Sequence changes in a minibinder against an archease domain protein

The target is an archease domain-containing protein from Nitrosopumilales.

Target sequence: MSYKFLDHATDAIIEITAKDIKEAFALAAEAEINLTLDQDKVEEKGKMDFNANGKDLRYLLFSWLEEIPFLLITEGFAIKRIEFNIEENDGYTIKATAYGEPLDVQKHNFKVEIKAPTFYDMEIRTNGKVYMRFLLDL

Starting binder sequence: QDDLERFLEELRRVSEDRRPVVIVRLSNDEDEGEAPVRSLFRNADGSVTIGEPVTIDADEYEELLDWLLSQ

A model of the two together, with the target as the first chain:
Amino acid sequence: MSYKFLDHATDAIIEITAKDIKEAFALAAEAEINLTLDQDKVEEKGKMDFNANGKDLRYLLFSWLEEIPFLLITEGFAIKRIEFNIEENDGYTIKATAYGEPLDVQKHNFKVEIKAPTFYDMEIRTNGKVYMRFLLDL
Amino acid sequence: QDDLERFLEELRRVSEDRRPVVIVRLSNDEDEGEAPVRSLFRNADGSVTIGEPVTIDADEYEELLDWLLSQ
Repeated sequence: MSYKFLDHATDAIIEITAKDIKEAFALAAEAEINLTLDQDKVEEKGKMDFNANGKDLRYLLFSWLEEIPFLLITEGFAIKRIEFNIEENDGYTIKATAYGEPLDVQKHNFKVEIKAPTFYDMEIRTNGKVYMRFLLDL
Repeated sequence: QDDLERFLEELRRVSEDRRPVVIVRLSNDEDEGEAPVRSLFRNADGSVTIGEPVTIDADEYEELLDWLLSQ
């Protein structure tokens, strides 16, 4: 997808079905990464640790969705792969490591800056299979 | 039209295999009724496949969401 095709987009709406919450969160990060750049062009030359937390799953998702664009845009770290665990202890925490390399606009085909996730129309259903929906401001 | 049929067939196949489904929809206030939509699939080896985008109108997208939520 060329950056020109994305020039006029104001939002990205992501819908996910997955077997569990961990898979859904992994796919949410993958969606943000691939919206931003061509993940298949990224090499694992380094790593960056990061965390997310929330009092419930909605706040956790918001925190998680903020961290990915922060790494990609603010830290300029193109992400190939993420390892993470979700822990529930009176709220939720994620401890994560992103593997990748410094962002290269041409090599990675940088497409769009995700400005922020939103709580608007955010939905997480965890009864059985997981369904997630969220909106990203572009 | 064959791009849209291929898109929908792939989603059905992925869902029947009980694999996760990811749909990305881009929108703006200027283009009413139609928007590009892409699929993203995680493969057994952990890699990700990105589908080619298709343009879907609002009614088609609502039917897709109804189907997705019924799975």

All structures and binding changes described here were predicted by a computational model, not observed in experiments.

The first mutant combined V22H and L68Q, and its affinity was estimated to be far lower than that of the starting design. V22, on the binder's first strand, had rested against target I16 and L27, while L68, on its second helix, had touched target T17. Both replacements put polar groups in place of greasy ones, which may have spoiled that packing. The model could not place the mutant reliably, so there were no new contacts to examine.

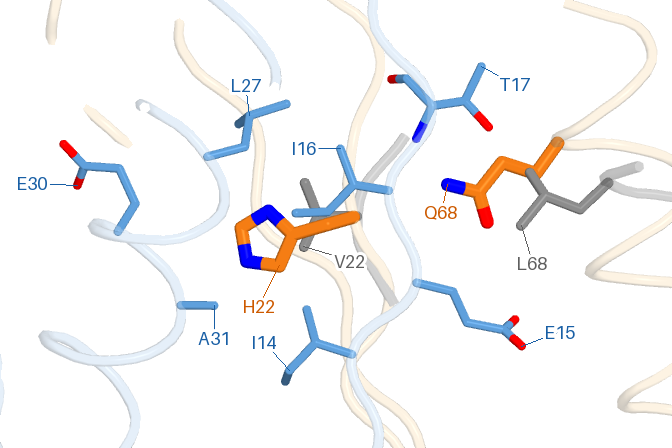
V22H and L68Q near target I16, T17 and L27, with old side chains in gray, new ones in orange and target residues in blue. Throughout, dashed lines are the polar contacts of just the one model drawn; some don't hold up in repeat predictions, and the text doesn't count them.

Next came V21I, a predicted improvement. It became the parent sequence, the best design so far and the basis for further mutants. On the first strand, valine and isoleucine made the same backbone hydrogen bonds with target T17, and both have the branched shape that suits a strand. Binder N28 also picked up a contact with target F5, but nothing at position 21 itself explained the gain.

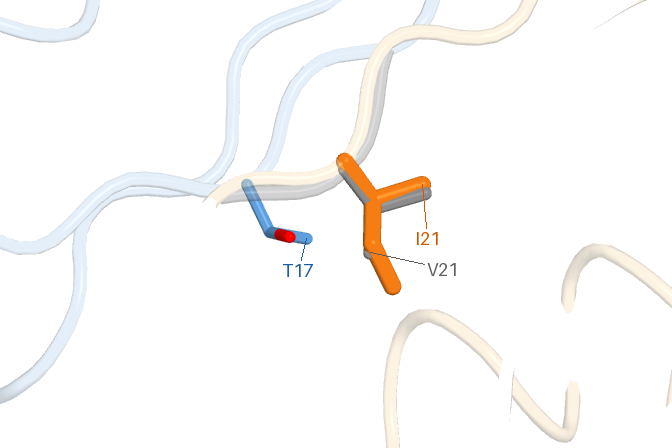
V21I beside target T17.

With I23V, L26F and L68I together, modelled binding moved neither up nor down, and the parent sequence stayed. On the first strand, the shorter V23 kept its backbone pairing with target E15 but stopped packing against it. F26 retained the leucine's contacts with target F5, L6 and A12 and reached A9, L35 and L138 as well. On the helix, I68 traded target T17 for E15 and Y131, while binder L65 lost touch with E15. These changes may have cancelled, or each may have mattered little.

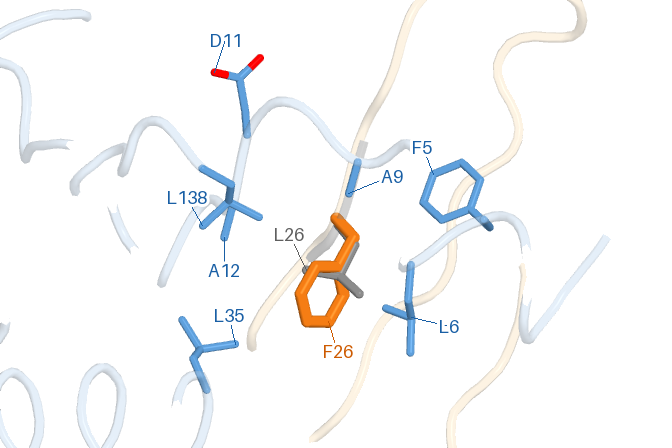
L26F among target F5, L6, A9, A12, L35 and L138.

Taken as a group, I23Y, V24L and L40H appeared in the prediction to disfavor binding strongly. Binder I23 and V24 had lain against target E15 and I14, and L40, on the second strand, against target N34. No dependable arrangement of the complex emerged. Crowding along the first strand was one possible cause and the more polar histidine another.

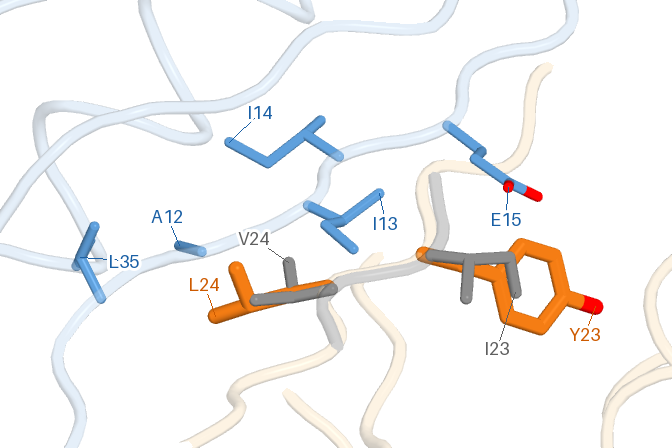
I23Y and V24L near target I13, I14, E15 and L35.

I23W was a large loss for predicted binding. Like the isoleucine, the tryptophan paired with the backbone of target E15 and packed against that residue, although binder N28 lost its contact with target F5. So small a change in contacts did not account for the drop. As a lone replacement, it did suggest that a bulky ring fits poorly here, possibly including the earlier tyrosine.

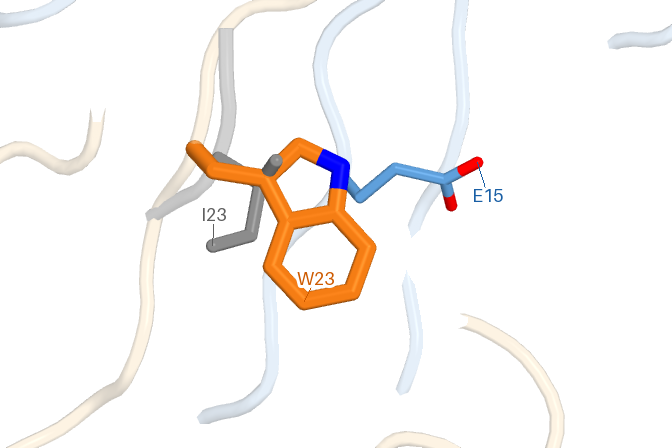
I23W beside target E15.

The P20Y mutant's affinity was estimated to be lower than that of the parent sequence. In the loop leading into the first strand, the proline had nestled against target A18, E23 and L27. Tyrosine kept those partners and added K19, and binder L40 gained target E30. However, binder I21 lost a hydrogen bond to target T17, and binder N28 lost target F5. Proline's rigid ring may have helped set up the start of the strand.

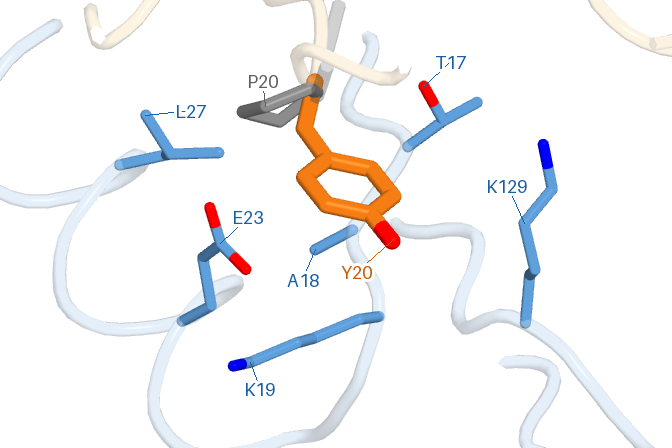
P20Y near target T17, A18, K19, E23 and L27.

Q71E, at the binder's C-terminus, came out as a computed setback. A negative charge near target K129 might seem attractive, but glutamate only grazed the lysine, as glutamine had, and formed no salt bridge. Far away, binder L26 and N28 both lost contact with target F5. The local contacts offered no explanation.

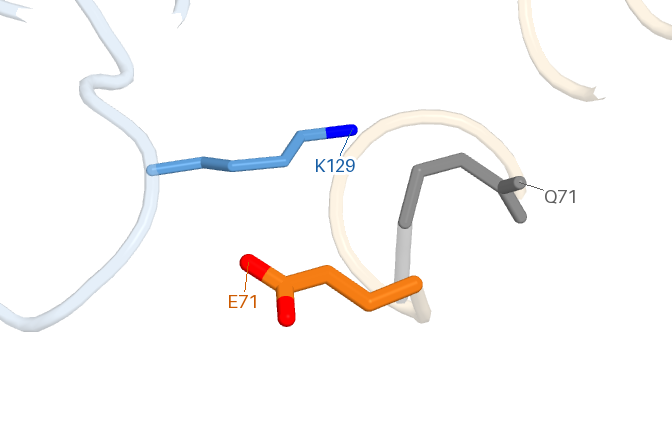
Q71E near target K129.

Per the model, binding moved upward after R25K, N28S and L40M, and this mutant became the parent sequence. K25 preserved the arginine's backbone pairing with target I13. In the loop after the first strand, N28 had packed against target F5, H8 and A9, which serine merely brushed. On the second strand, M40 exchanged the leucine's contact with target N34 for E30 and A31, and binder Y61 gained packing against target E15. Flexible methionine may have settled better on the target's helix, though the credit could not be divided among the replacements.

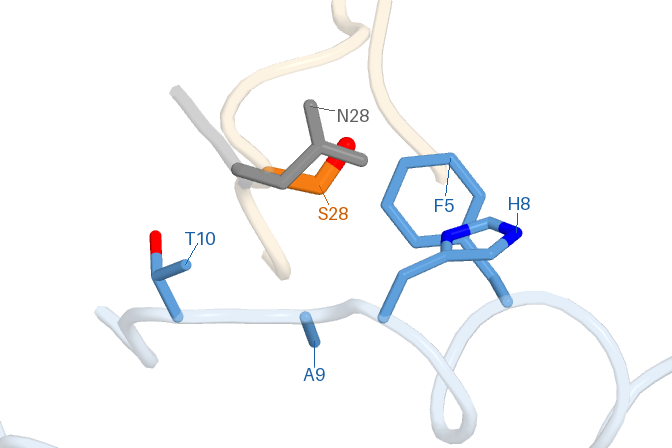
N28S near target F5, H8, A9 and T10.

Taken on its own, L26F appeared binding-neutral in the model and was not kept. The ring again extended the leucine's contacts with target F5, L6 and A12 to A9, L35 and L138. This hydrophobic patch seemed to have room for a larger side chain, but touching more of it brought no evident reward.

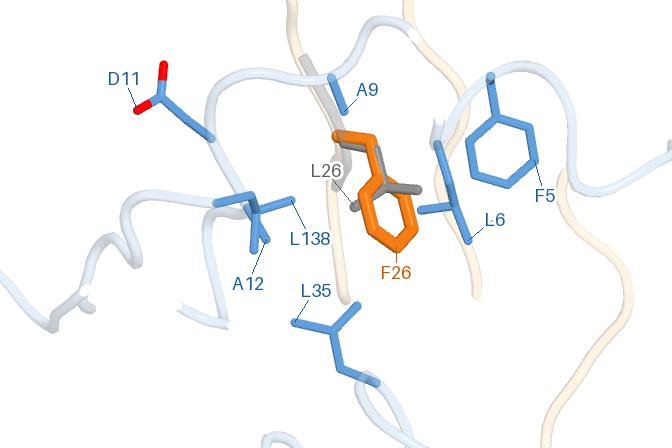
L26F with target F5, L6, A9, A12, L35 and L138.

The pair I21L and L26R was a large predicted loss for binding. L21 maintained the hydrogen bonds with target T17. Arginine, however, gave up the leucine's packing on target F5, L6 and A12, and only skimmed D11, A12, L35, V112 and L138. Binder P36, R42 and Y61 also lost packing contacts. A charge in such greasy surroundings was the likelier culprit, although I21L was never tested alone.

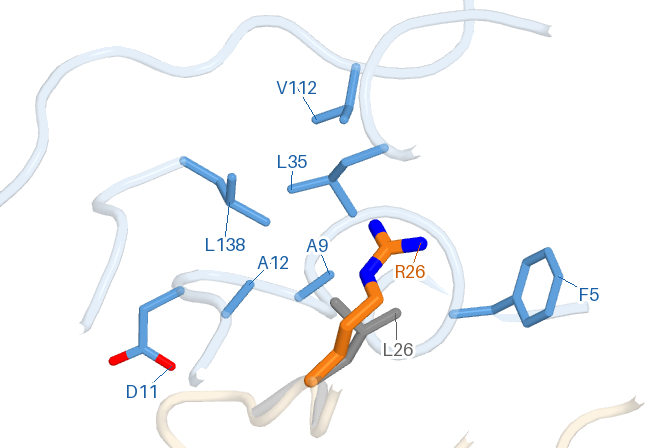
L26R near target D11, A12, L35, V112 and L138.

A mutant carrying V22Y, K25Y and Q71W had an estimated affinity far below that of the parent sequence. Each ring found extra contacts: Y22 added target A31 to the valine's I16 and L27, Y25 packed on target I13 while keeping the backbone pairing, and W71 lay against target T17 and K129. Meanwhile, binder I23, M40 and R42 lost their packing on target E15, A31 and L27, respectively. The rings may have displaced neighbors that already fitted well.

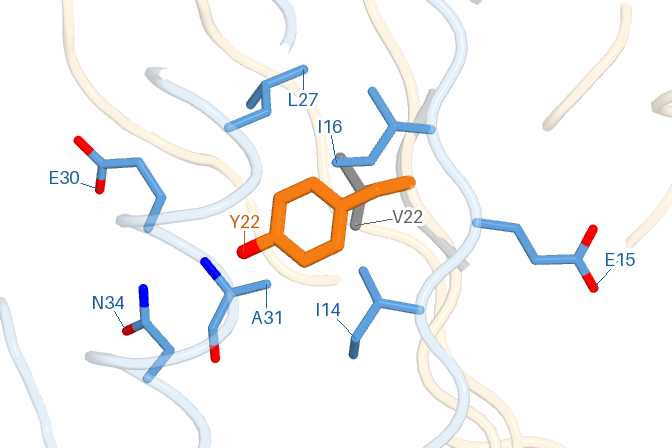
V22Y among target I16, L27, E30 and A31.

For V24Y, K25A and L68F, the computed result was a severe setback. Y24 reached beyond the valine's partner, target I14, to A31 and L35, and hydrogen-bonded to the A31 backbone. A25 still paired with target I13, and F68 spread from target T17 onto E15, I16 and Y131. Other contacts formed too, but binder I21 lost a hydrogen bond to target T17, and binder R42 and L69 lost packing on target L27 and R125. Added bulk may again have disturbed the fit, though losing the lysine could also have contributed.

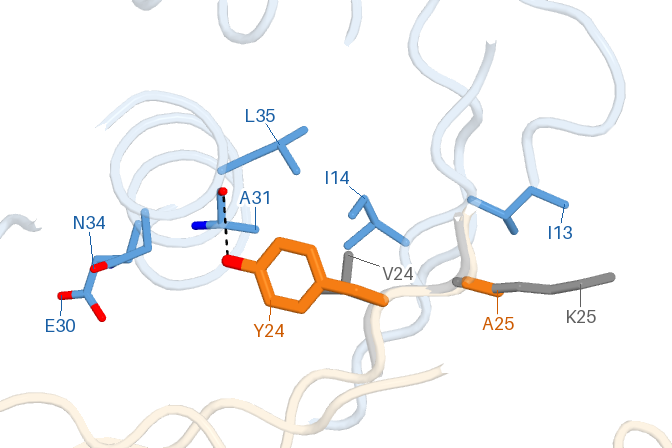
V24Y and K25A near target I13, I14, A31 and L35.

After I23L, L65V and L69N, modelled binding stayed about level, so the parent sequence was retained. L23 and V65 kept their predecessors' contacts with target E15. On the second helix, L69 had packed against target R125 and Y131; asparagine still touched Y131 and hydrogen-bonded to R125. Binder Q71 also gained a backbone hydrogen bond with target K129. This edge of the interface seemed to accept a polar side chain.

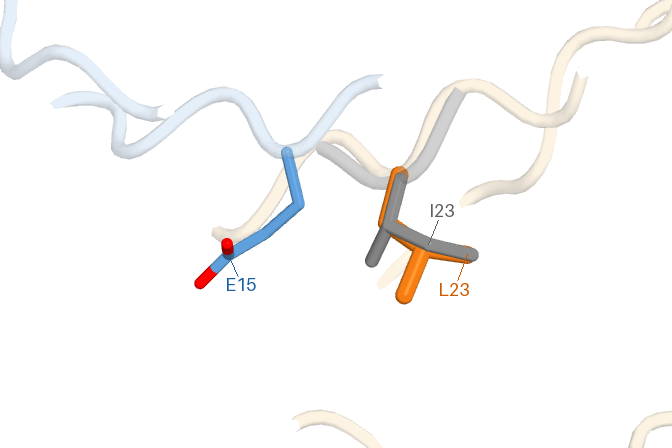
I23L next to target E15.

By itself, I23L appeared neutral for predicted binding and was not adopted. Leucine reproduced the isoleucine's backbone pairing and packing with target E15. New contacts from binder V24 and R38 to target F5, and from binder L26 to target A9, made no apparent difference. The result implied that L65V and L69N together had also had little net effect.

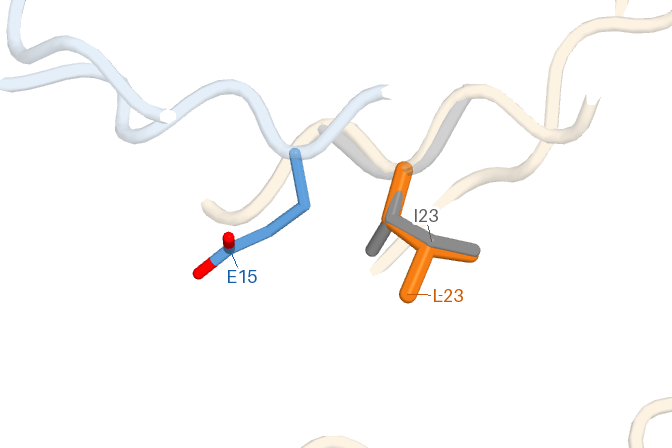
I23L alone, beside target E15.

V24I with L65I was a gain for computed binding and became the parent sequence. Valine at position 24 had touched target I14, and isoleucine also reached L35 on the target's helix. I65 packed against target E15 as leucine had, and binder V48, on the third strand, gained target E30. One extra carbon at position 24 plausibly filled a small hydrophobic gap, but the helix replacement may have helped too.

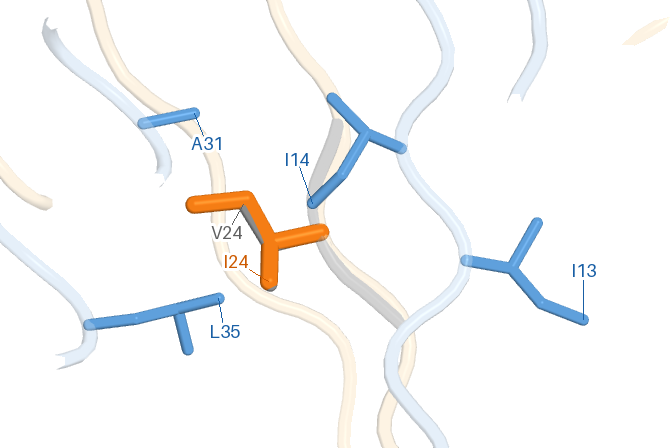
V24I among target I13, I14, A31 and L35.

The affinity of the V22A, L26F and S27P mutant was estimated to be lower than that of the parent sequence. Binder A22 was too short to keep the valine's packing on target I16 and L27, while F26 covered its usual patch. Binder S27 had paired with the backbone of target T10 and D11; proline, which has no backbone NH to donate, only leaned on D11 and I13. The binder shifted, its R19 and I21 finding new contacts as its P20 left target A18, E23 and L27. Since L26F alone had been neutral in an earlier parent sequence, the other two replacements were the stronger suspects.

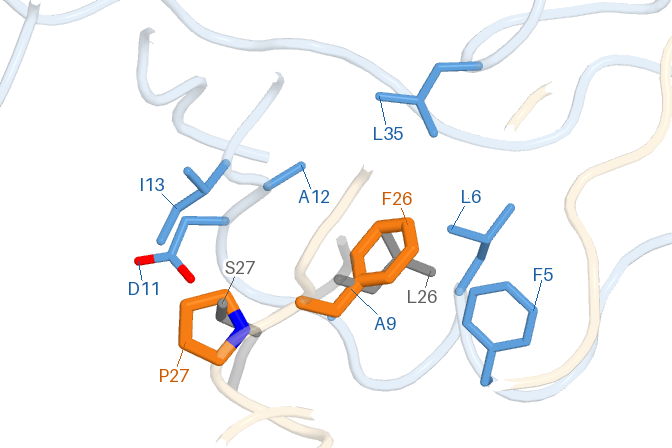
L26F and S27P near target F5, D11, A12, I13 and L35.

The best design overall carried V21I, V24I, R25K, N28S, L40M and L65I. It was predicted to bind far better than the starting design, with a confidently modelled interface.

Final binder sequence: QDDLERFLEELRRVSEDRRPIVIIKLSSDEDEGEAPVRSMFRNADGSVTIGEPVTIDADEYEELIDWLLSQ

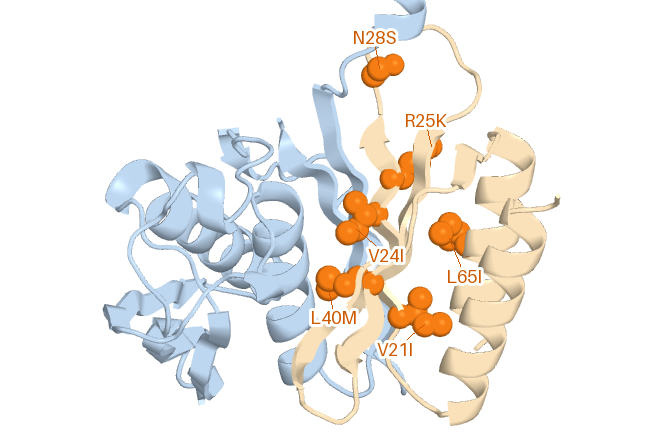
The final complex, with the target in pale blue, the binder in pale orange and side chains that differ from the start as orange spheres.

The predictions favor a binder whose first strand pairs with the target's strand from T10 to T17, through the backbones of binder positions 21, 23, 25 and 27. They favor proline at 20, isoleucine at 21 and isoleucine or leucine at 23. Between the pairing residues, the best design offered hydrophobic side chains: V22 for target I16 and L27, I24 for target I14 and L35, and L26 for target A9 and A12, where phenylalanine did about as well.

Around that strand, binder M40, R42, V48 and I50 covered the target's helix from L27 to N34, with R42 forming a salt bridge to target E30. Binder Y61, I65, L68 and L69 met target E15, T17, R125 and Y131, with some apparent freedom at 65 and 69.

The predictions argue directly against tyrosine at binder position 20, tryptophan at 23 and glutamate at 71. Less certainly, because these came in combinations, they discourage rings or alanine at 22, tyrosine at 24, arginine at 26 and proline at 27. Overall, they favor intact strand pairing and modest hydrophobic adjustments over large side chains that simply touch more of the target.